# Designing a minibinder against a Streptomyces acyl-CoA thioesterase

The target was an acyl-CoA thioesterase from Streptomyces.

Target sequence: MTARGGPLGRGGDTGAATDSGATGLPGSFRTTTEVAWDELDALGVLHHARFSVHAERAFSRLLDTLGYPYDPDPAVRPERHHVVARLALTFTGPVDRPGTLHIEQRVTALGRTSLTTGFTVRAAGGGSVVAEGVRTAVHIDRATRRPRPWSEEFRARLRAALAGPPAAGDGETKETAPWT

Starting binder: SAYEDLMEDVAEDNKEFLESQLRRLGYDLEVEISQDEDGYSAKAKITNDDNEVRVILTLYRENGDTTIVFEIIL

Predicted complex (target, then binder):
């Protein structure tokens, strides 16, 4: 009855809900997006709703890198058909000028039908985080509108792309960063 | 207040995003935003059907940072 908000609750599981496919991946994917001057609101800052757009574009670029570019024919890239079942965004600083956002994504959970990424957003010229969040994409069958499993090929490509750096002391890899 | 106006704008802007995600699932529905004791919340109503797709939007502030959470229960 009382589902208390403890961090780990009872430790029990519901069986089906504890599918072991929820493990994260060690690497990160970095990309950039561009803020235009007309995305700044009347207060001179990037409107909070625009961060969800930039996060979606960053996720789309990860899919591009995996070999799943968008196609208007839904039969060509079924891997692109997903819904954002959860998005949490925390705003920790303003973006008050046009320019480049640097977005780093990590897979924190890869489930049977879901893919959860944590991401950070940094403004050009600074090292400080201006926003961070968690985004859960659920793969869907467009015709039935039900969740469908990620294919084994998709999972293999995702693991290869986010295999992570060697066990280095600083935790950031230079070889896998997309600079476009 | 300026804070309440900002939170109402945040809730309204996320309504449009939620509606866009629901259209990907083939639903044509309206999302209602309301404020309660825990902050702002959104509940989707499928206006011509008893099928329920539940949508929760939560807005809260911790340590001076604003957090927006939305969730579609499939």
């Amino acid at each position: 009855m009382t589902a208390r908000g403890g961090p780990l609750g009872r430790g029990g599981d519901t069986g089906a809900a504890t599918d072991s496919g929820a493990t994260g991946l060690p690497g990160s994917f970095r990309t950039t997006t561009e803020v235009a001057w007309d995305e700044l609101d009347a207060l001179g800052v990037l409107h909070h709703a625009r961060f969800s757009v930039h996060a979606e574009r960053a996720f789309s670029r990860l899919l591009d890198t995996l070999g799943y570019p968008y196609d208007p024919d839904p039969a060509v890239r079924p891997e692109r058909h997903h819904v954002v079942a959860r998005l949490a965004l925390t705003f920790t600083g303003p973006v008050d000028r046009p320019g480049t956002l640097h977005i780093e994504q990590r897979v924190t959970a890869l489930g049977r039908t879901s893919l959860t990424t944590g991401f950070t957003v940094r403004a050009a010229g600074g090292g400080s985080v201006v926003a961070e969040g968690v985004r859960t994409a659920v793969h869907i069958d467009r015709a039935t509108r039900r969740p469908r499993p990620w294919s084994e090929e998709f999972r293999a490509r995702l693991r290869a792309a986010l295999a992570g750096p060697p066990a280095a002391g600083d935790g950031e890899t230079k070889e896998t960063a997309p600079w476009t | 207040s300026a804070y309440e106006d900002l939170m109402e704008d945040v809730a309204e802007d996320n309504k449009e995003f939620l509606e866009s995600q629901l259209r990907r699932l083939g639903y044509d529905l309206e999302v209602e935003i309301s404020q309660d004791e825990d902050g702002y919340s959104a509940k989707a109503k499928i206006t011509n059907d008893d099928n329920e797709v539940r949508v929760i939007l939560t807005l809260y502030r911790e340590n001076g940072d604003t957090t927006i959470v939305f969730e579609i229960i499939l």

All structures and binding outcomes here are computational predictions, and none came from an assay.

## 1. D13->A/T67->V

The binder's D13, on its first helix, hydrogen-bonded to and rested against target H47. T67, on its third strand, hydrogen-bonded to target T90. The predicted verdict on D13->A/T67->V was a probable impairment relative to the start, which remained the running best.

The variant could not be placed confidently on the target. Neither alanine nor valine has a side chain that can hydrogen-bond, so the loss of either polar contact may have mattered.

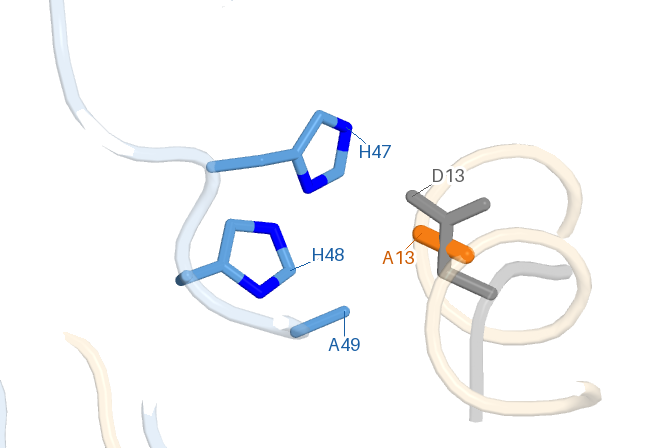
D13->A near target H47, H48 and A49, with the old side chain gray, the new one orange and target residues blue. Throughout, dashed lines are the polar contacts of just the one model drawn; the discussion ignores those that don't recur across predictions.

## 2. N14->Y/T66->I

Binder N14, on the first helix, only grazed target H48. T66, on the third strand, lay against target F91 and paired with its backbone. With N14->Y/T66->I in place, the binder was predicted to outperform the running best by a wide margin, and both substitutions were carried forward.

Y14 hydrogen-bonded to the backbone of target H48 and nestled among H48, A49, S52, L87, L89 and F91. I66 kept the threonine's contacts. Elsewhere, binder N51 gained a hydrogen bond to target R146, while I68 lost touch with H48. A large ring with a polar tip plausibly filled space that asparagine had left open, although isoleucine's share of the gain was not separated.

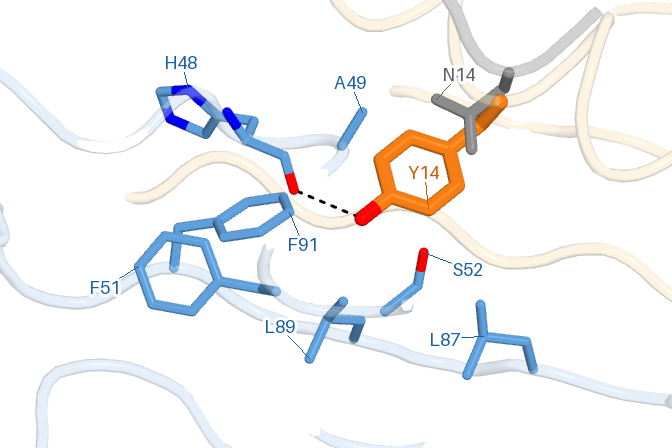
N14->Y among target H48, A49, F51, S52, L87, L89 and F91.

## 3. R23->N/D65->L/I72->V

The backbone of binder R23, in the first helix, hydrogen-bonded to target R145. On the third strand, D65 lay against target T90 and T92, and I72 paired with the backbone of A85. Following R23->N/D65->L/I72->V, the modelled complex was much less stable, and the variant was dropped.

No reliable binding arrangement emerged. The bonds at 23 and 72 used backbone atoms that the new residues also had, so the old contacts offered no clear explanation.

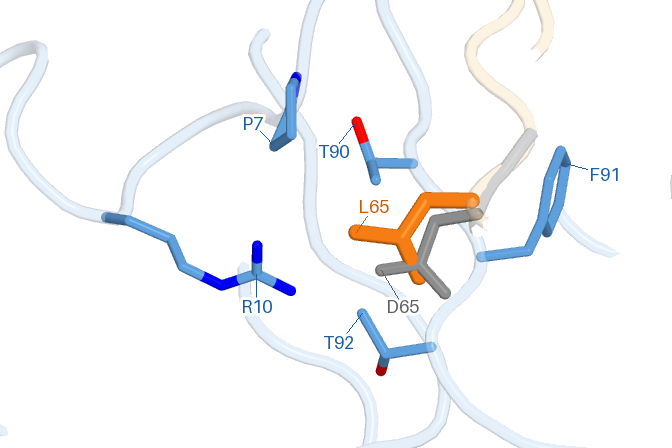
D65->L near target R10, T90, F91 and T92.

## 4. F17->L/Q21->R

On the binder's first helix, F17 covered target V84 and L87, while Q21 touched V84 and hydrogen-bonded to its backbone. Here F17->L/Q21->R sharply lowered predicted binding, and the running best stood.

The binder's position became uncertain. Leucine offers less surface than phenylalanine, and arginine brings length and charge to a largely nonpolar patch. Either could have spoiled the fit.

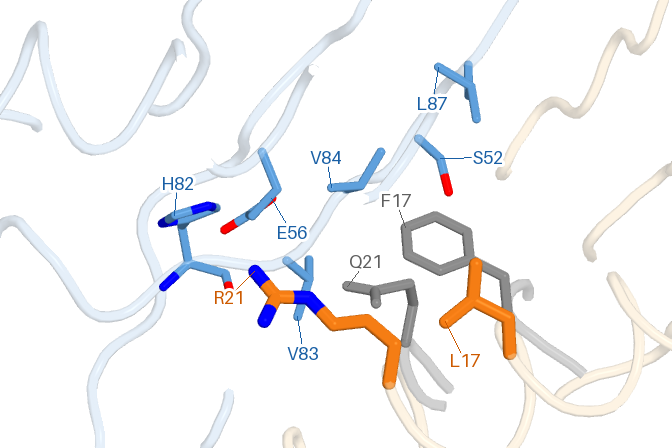
F17->L/Q21->R laid onto the earlier design's pose, near target S52, E56, V84 and L87.

## 5. D13->V/R24->Y/F70->T

Binder D13 now rested on target A49. Further along the helix, R24 touched target V83 and hydrogen-bonded to the backbone of H82. F70, on the third strand, covered target V84 and L87 and paired with the L87 backbone. D13->V/R24->Y/F70->T was judged a probable severe impairment of binding and was not kept.

There was no trustworthy pose to inspect. Replacing a ring with small threonine may have uncovered the target's nonpolar side chains, but the helix substitutions could also have been responsible.

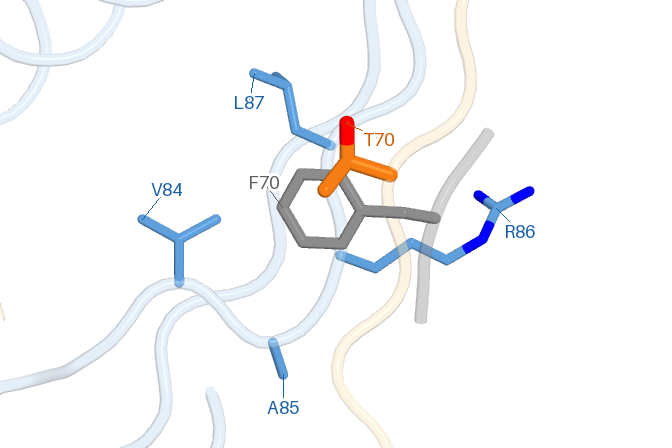
F70->T beside target V84, A85, R86 and L87.

## 6. Y14->Q/L25->E/V69->A

Binder Y14 occupied the site between target H48, L89 and F91. L25, at the helix's end, touched target V83 and I140, and V69, on the third strand, touched A88. With Y14->Q/L25->E/V69->A in place, the binder was predicted to fall far short of the running best, which was retained.

The variant found no convincing placement. Every substitution removed nonpolar surface, and glutamate also put a charge where leucine had met hydrophobic residues, so the costs may have accumulated.

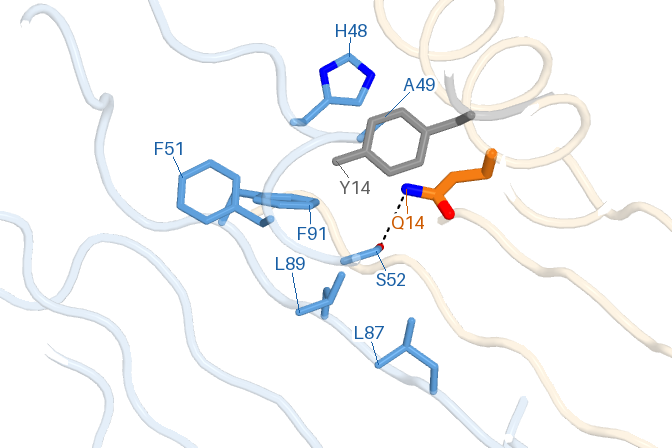
Y14->Q among target H48, A49, S52, L87, L89 and F91.

## 7. R24->A/I66->R/E71->K

Binder R24 reached target H82 and V83, I66 lay on F91, and E71, on the third strand, lay against R86. Following R24->A/I66->R/E71->K, the complex was computed to be far less stable, so none was adopted.

The docking was again uncertain. Alanine could not reach as arginine had, R66 brought charge to a hydrophobic contact, and K71 might have been repelled by target R86. These possibilities could not be told apart.

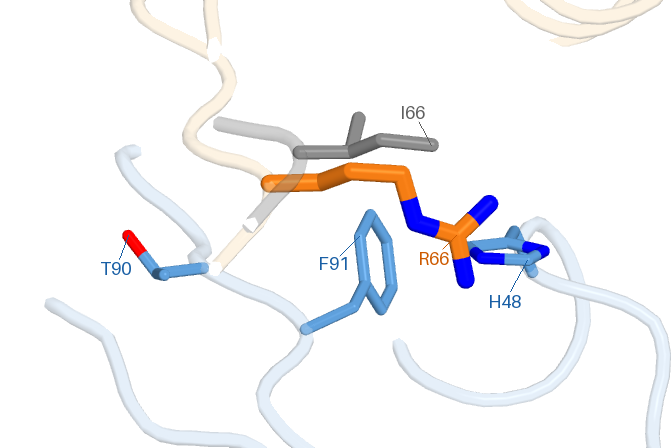
I66->R laid onto the earlier design's pose, near target H48, T90 and F91.

## 8. L6->A/I66->L

Binder L6, early in the first helix, leaned on target H48, while I66 met F91 through both packing and backbone pairing. Here L6->A/I66->L lowered predicted binding, leaving the running best unchanged.

A6 made no lasting contact, whereas L66 kept those of isoleucine. Binder Y14 gained a hydrogen bond to target S52 but left L87 and L89, and D13 left A49. New contacts from binder F17 to target V53 and from the L25 backbone to R145 evidently did not compensate. The helix may have settled differently without L6, or leucine may have suited the strand less well than β-branched isoleucine.

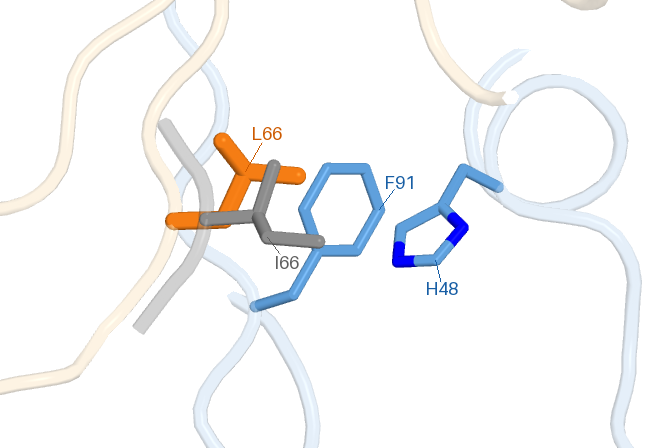
I66->L beside target H48 and F91.

## 9. R23->A/T67->V

Binder R23 bonded through its backbone to target R145, and T67 hydrogen-bonded to T90. For predicted binding, R23->A/T67->V was a probable impairment, and it was set aside.

A23 only brushed R145. V67 still touched T90 but without the hydrogen bond, and binder I66 picked up a contact with target H48. Valine resembles threonine in shape but lacks its hydroxyl. Both variants containing V67 fared worse, which suggested that the hydroxyl was useful, although it was never removed alone.

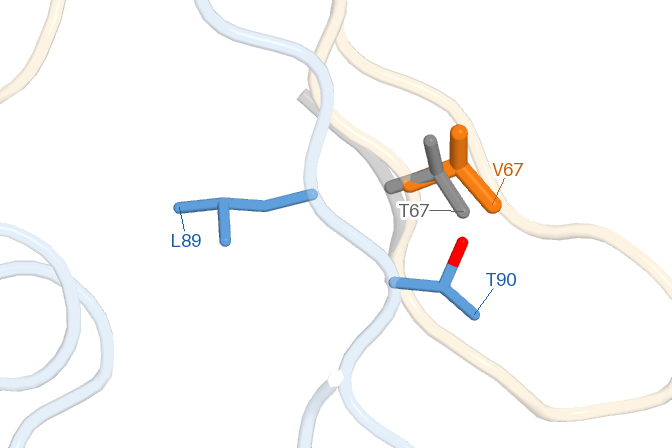
T67->V near target L89 and T90, with the old binder laid onto the new pose.

## 10. V10->T/I68->V/F70->Y

Binder V10, on the first helix, touched target H48. On the third strand, I68 touched target L89 and F91 and paired with the L89 backbone, while F70 covered V84 and L87. With V10->T/I68->V/F70->Y in place, the binder outperformed the running best in the prediction, and all three were carried forward.

T10 hydrogen-bonded to target H48 and touched both H48 and F91. V68 kept its backbone pairing and F91 contact but no longer packed against L89. Y70 retained the phenylalanine's contacts, added R86 and hydrogen-bonded to the V84 backbone. Elsewhere, binder Y14 gained a bond to the backbone of target S52, I72 settled against A85, and L25 lost I140. The added hydroxyls probably helped by supplying hydrogen bonds with little change in shape, but no substitution was tested alone.

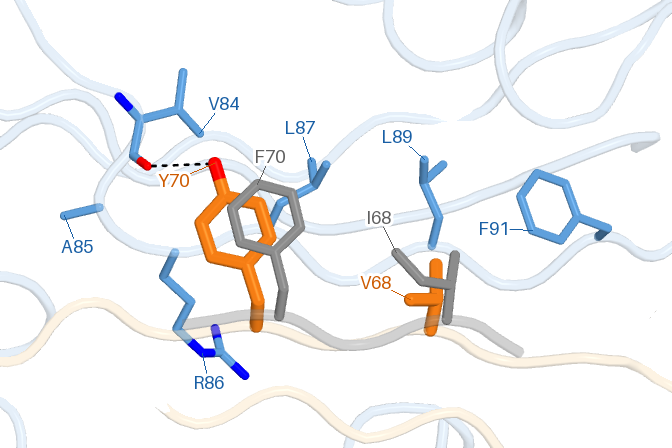
F70->Y/I68->V along target V84, A85, R86, L87, L89 and F91.

## 11. D13->M/R23->V/Y70->Q

Binder D13 touched target A49, R23 now only skimmed R145, and Y70 spanned V84, R86 and L87. Following D13->M/R23->V/Y70->Q, the predicted complex was much less stable, and the running best was kept.

No dependable pose was obtained. Glutamine can hydrogen-bond but lacks a broad ring, so lost packing at 70 was one plausible cause among the three changes.

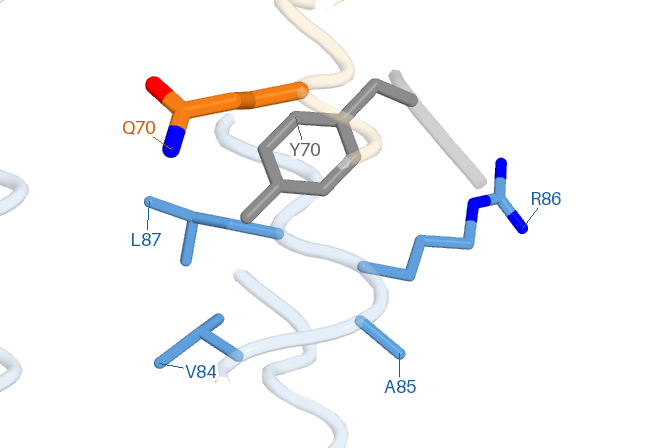
Y70->Q beside target V84, A85, R86 and L87.

## 12. Y14->I/D65->Y/V68->L

Binder Y14 hydrogen-bonded to the backbones of target H48 and S52 and packed into the surrounding site. D65 lay on target T90 and T92, and V68 touched F91 while pairing with L89. Here Y14->I/D65->Y/V68->L reduced computed binding, and the variant was discarded.

I14 made only a faint contact with target L87. Y65 kept the aspartate's partners, L68 kept its backbone pairing but traded F91 for L87, and binder Q21 gained target V83. The lost contacts at 14 suggested that hydrophobicity could not replace tyrosine's reach and hydroxyl.

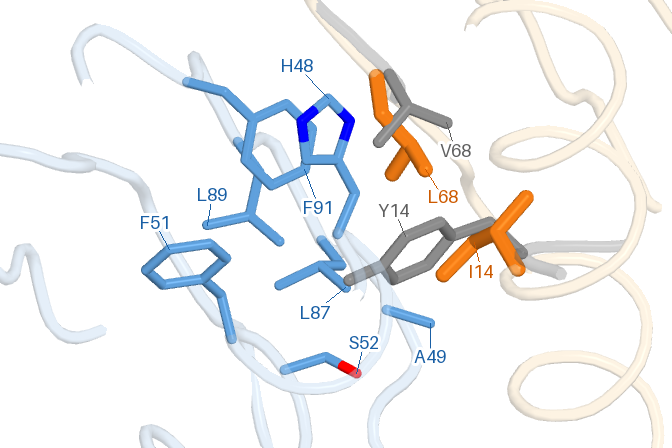
Y14->I/V68->L among target H48, A49, S52, L87, L89 and F91.

## 13. Y70->M/I72->Y/L74->F

Binder Y70 covered target V84, R86 and L87, I72 touched and paired with A85, and the terminal L74 touched V138. The prediction marked Y70->M/I72->Y/L74->F as a probable major impairment, and it went no further.

The model could not settle on a bound position. Methionine gave up the ring and hydroxyl at 70, while the larger aromatic side chains at 72 and 74 may have crowded the end of the strand.

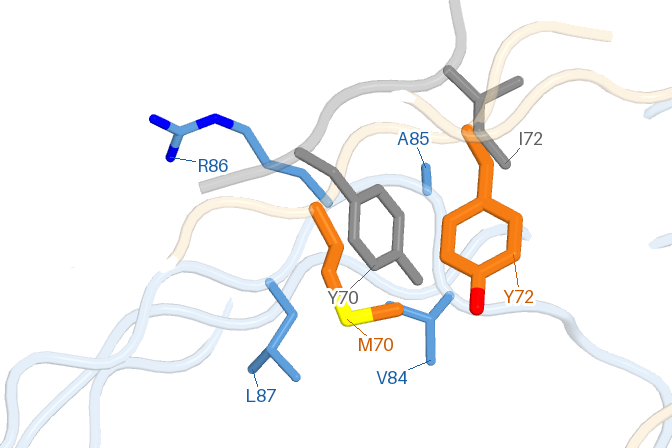
Y70->M/I72->Y along target V84, A85, R86 and L87.

## 14. Y14->T/I56->T/E71->H

Binder Y14 filled its site beside target H48, and E71 lay against R86. I56, on the binder's second strand, had no regular contact with the target. With Y14->T/I56->T/E71->H in place, the binder was expected to underperform the running best badly, and it was not adopted.

The binder shifted on the target. Neither T14 nor T56 held a contact, while H71 still touched R86. Threonine was probably too short to replace tyrosine, though a polar residue at 56 might also have disturbed the binder's own fold.

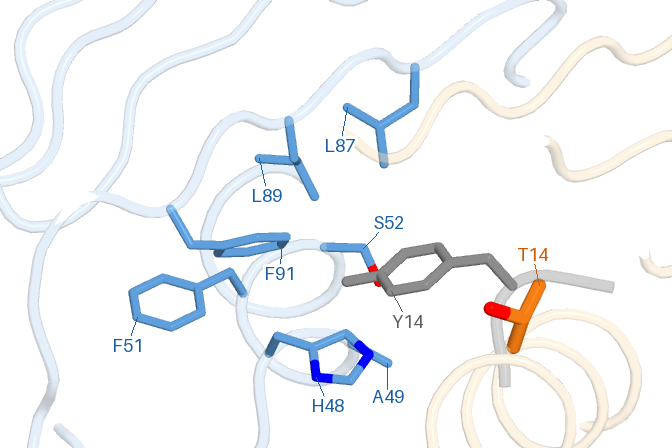
Y14->T near target H48, A49, S52, L87, L89 and F91.

## 15. D13->A/Q21->R

Binder D13 rested on target A49, and Q21 touched V84 and bonded to its backbone. Following D13->A/Q21->R, the modelled complex was far less stable, so the running best held.

The pose moved, leaving A13 in only light contact with target H47 and A49, while R21 formed a salt bridge with E56. Binder F17 gained target S52 and V53. Y14 exchanged its bond to the S52 backbone for another with that residue and lost L87 and L89. The salt bridge may have drawn the helix away from better packing, although A13 could have contributed.

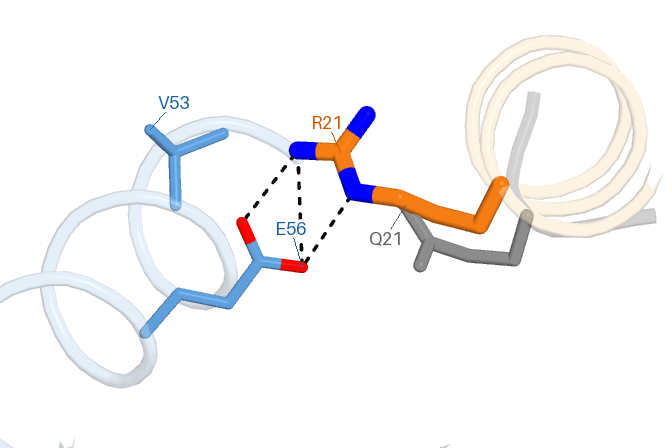
Q21->R near target V53 and E56, with the old binder laid onto the new pose.

## 16. F17->M/Q21->L/E62->S

Binder F17 covered target V84 and L87, Q21 bonded to the V84 backbone, and E62, on the second strand, just reached G5. Here F17->M/Q21->L/E62->S greatly lowered predicted binding and was left behind.

The placement was too uncertain to interpret. Losing the ring at 17 or the amide at 21 seemed a likelier cause than altering the marginal contact at 62.

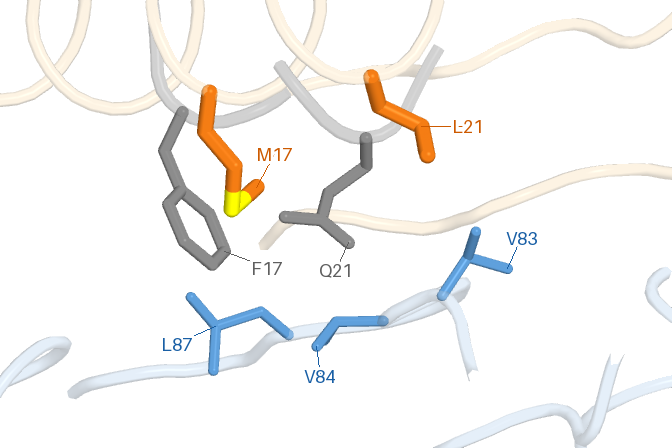
F17->M/Q21->L laid onto the earlier design's pose, near target V83, V84 and L87.

## 17. Q21->N/D65->N

Binder Q21 touched and hydrogen-bonded to target V84, and D65 lay against T90 and T92. Q21->N/D65->N came out as a probable large impairment of predicted binding, and the running best stayed.

Both asparagines preserved the old contacts. Binder D13 gained target H47 and F17 gained S52, while Y70 lost R86. These small changes did not explain so large a decline. The shorter side chain at 21 or the missing charge at 65 remained possible causes.

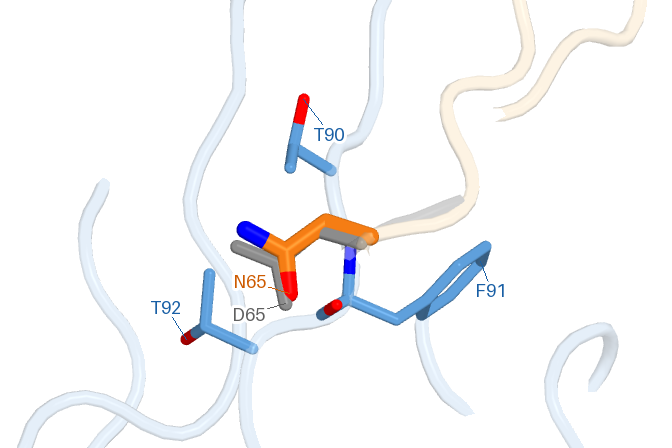
D65->N beside target T90, F91 and T92.

## The final design and what the target favors

The best design was variant 10, which differed from the start by V10->T/N14->Y/T66->I/I68->V/F70->Y. It was predicted to bind far better than the start, with a confidently modelled interface.

Final binder: SAYEDLMEDTAEDYKEFLESQLRRLGYDLEVEISQDEDGYSAKAKITNDDNEVRVILTLYRENGDITVVYEIIL

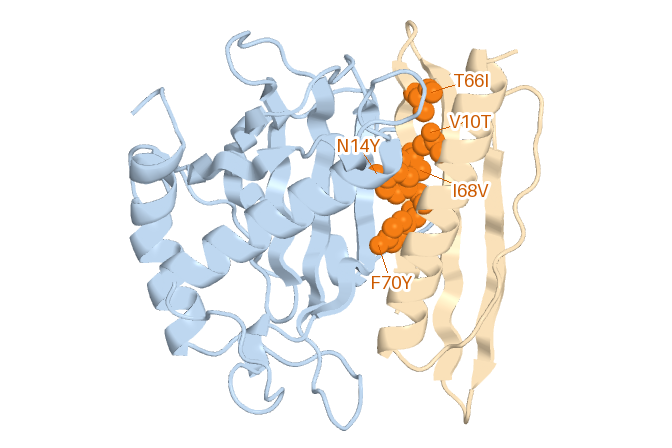
The final complex, with the target pale blue, the binder pale orange and the side chains that differ from the start as orange spheres.

The predictions favored a strand and a helix working together. Binder residues 66, 68, 70 and 72 paired with the backbones of target F91, L89, L87 and A85. Along that strand, the preferred side chains were β-branched and nonpolar at 66 and 68, a hydroxyl-bearing threonine at 67 facing target T90, and a ring at 70, with tyrosine also bonding to target V84.

On the binder's helix, the predictions favored tyrosine at 14, reaching among target H48, S52, L87, L89 and F91, with L6 and T10 also meeting H48. F17 and Q21 covered the region around target V84, and R24 and L25 met V83. Because substitutions always came in groups, these preferences remain inferences.

The predictions argued against giving up the rings at binder positions 14, 17 and 70, and against replacing D13, Q21 or D65, since every variant that did so fared worse. They also cautioned against adding charge beside nonpolar patches, and against trusting a new salt bridge that comes at the expense of existing packing.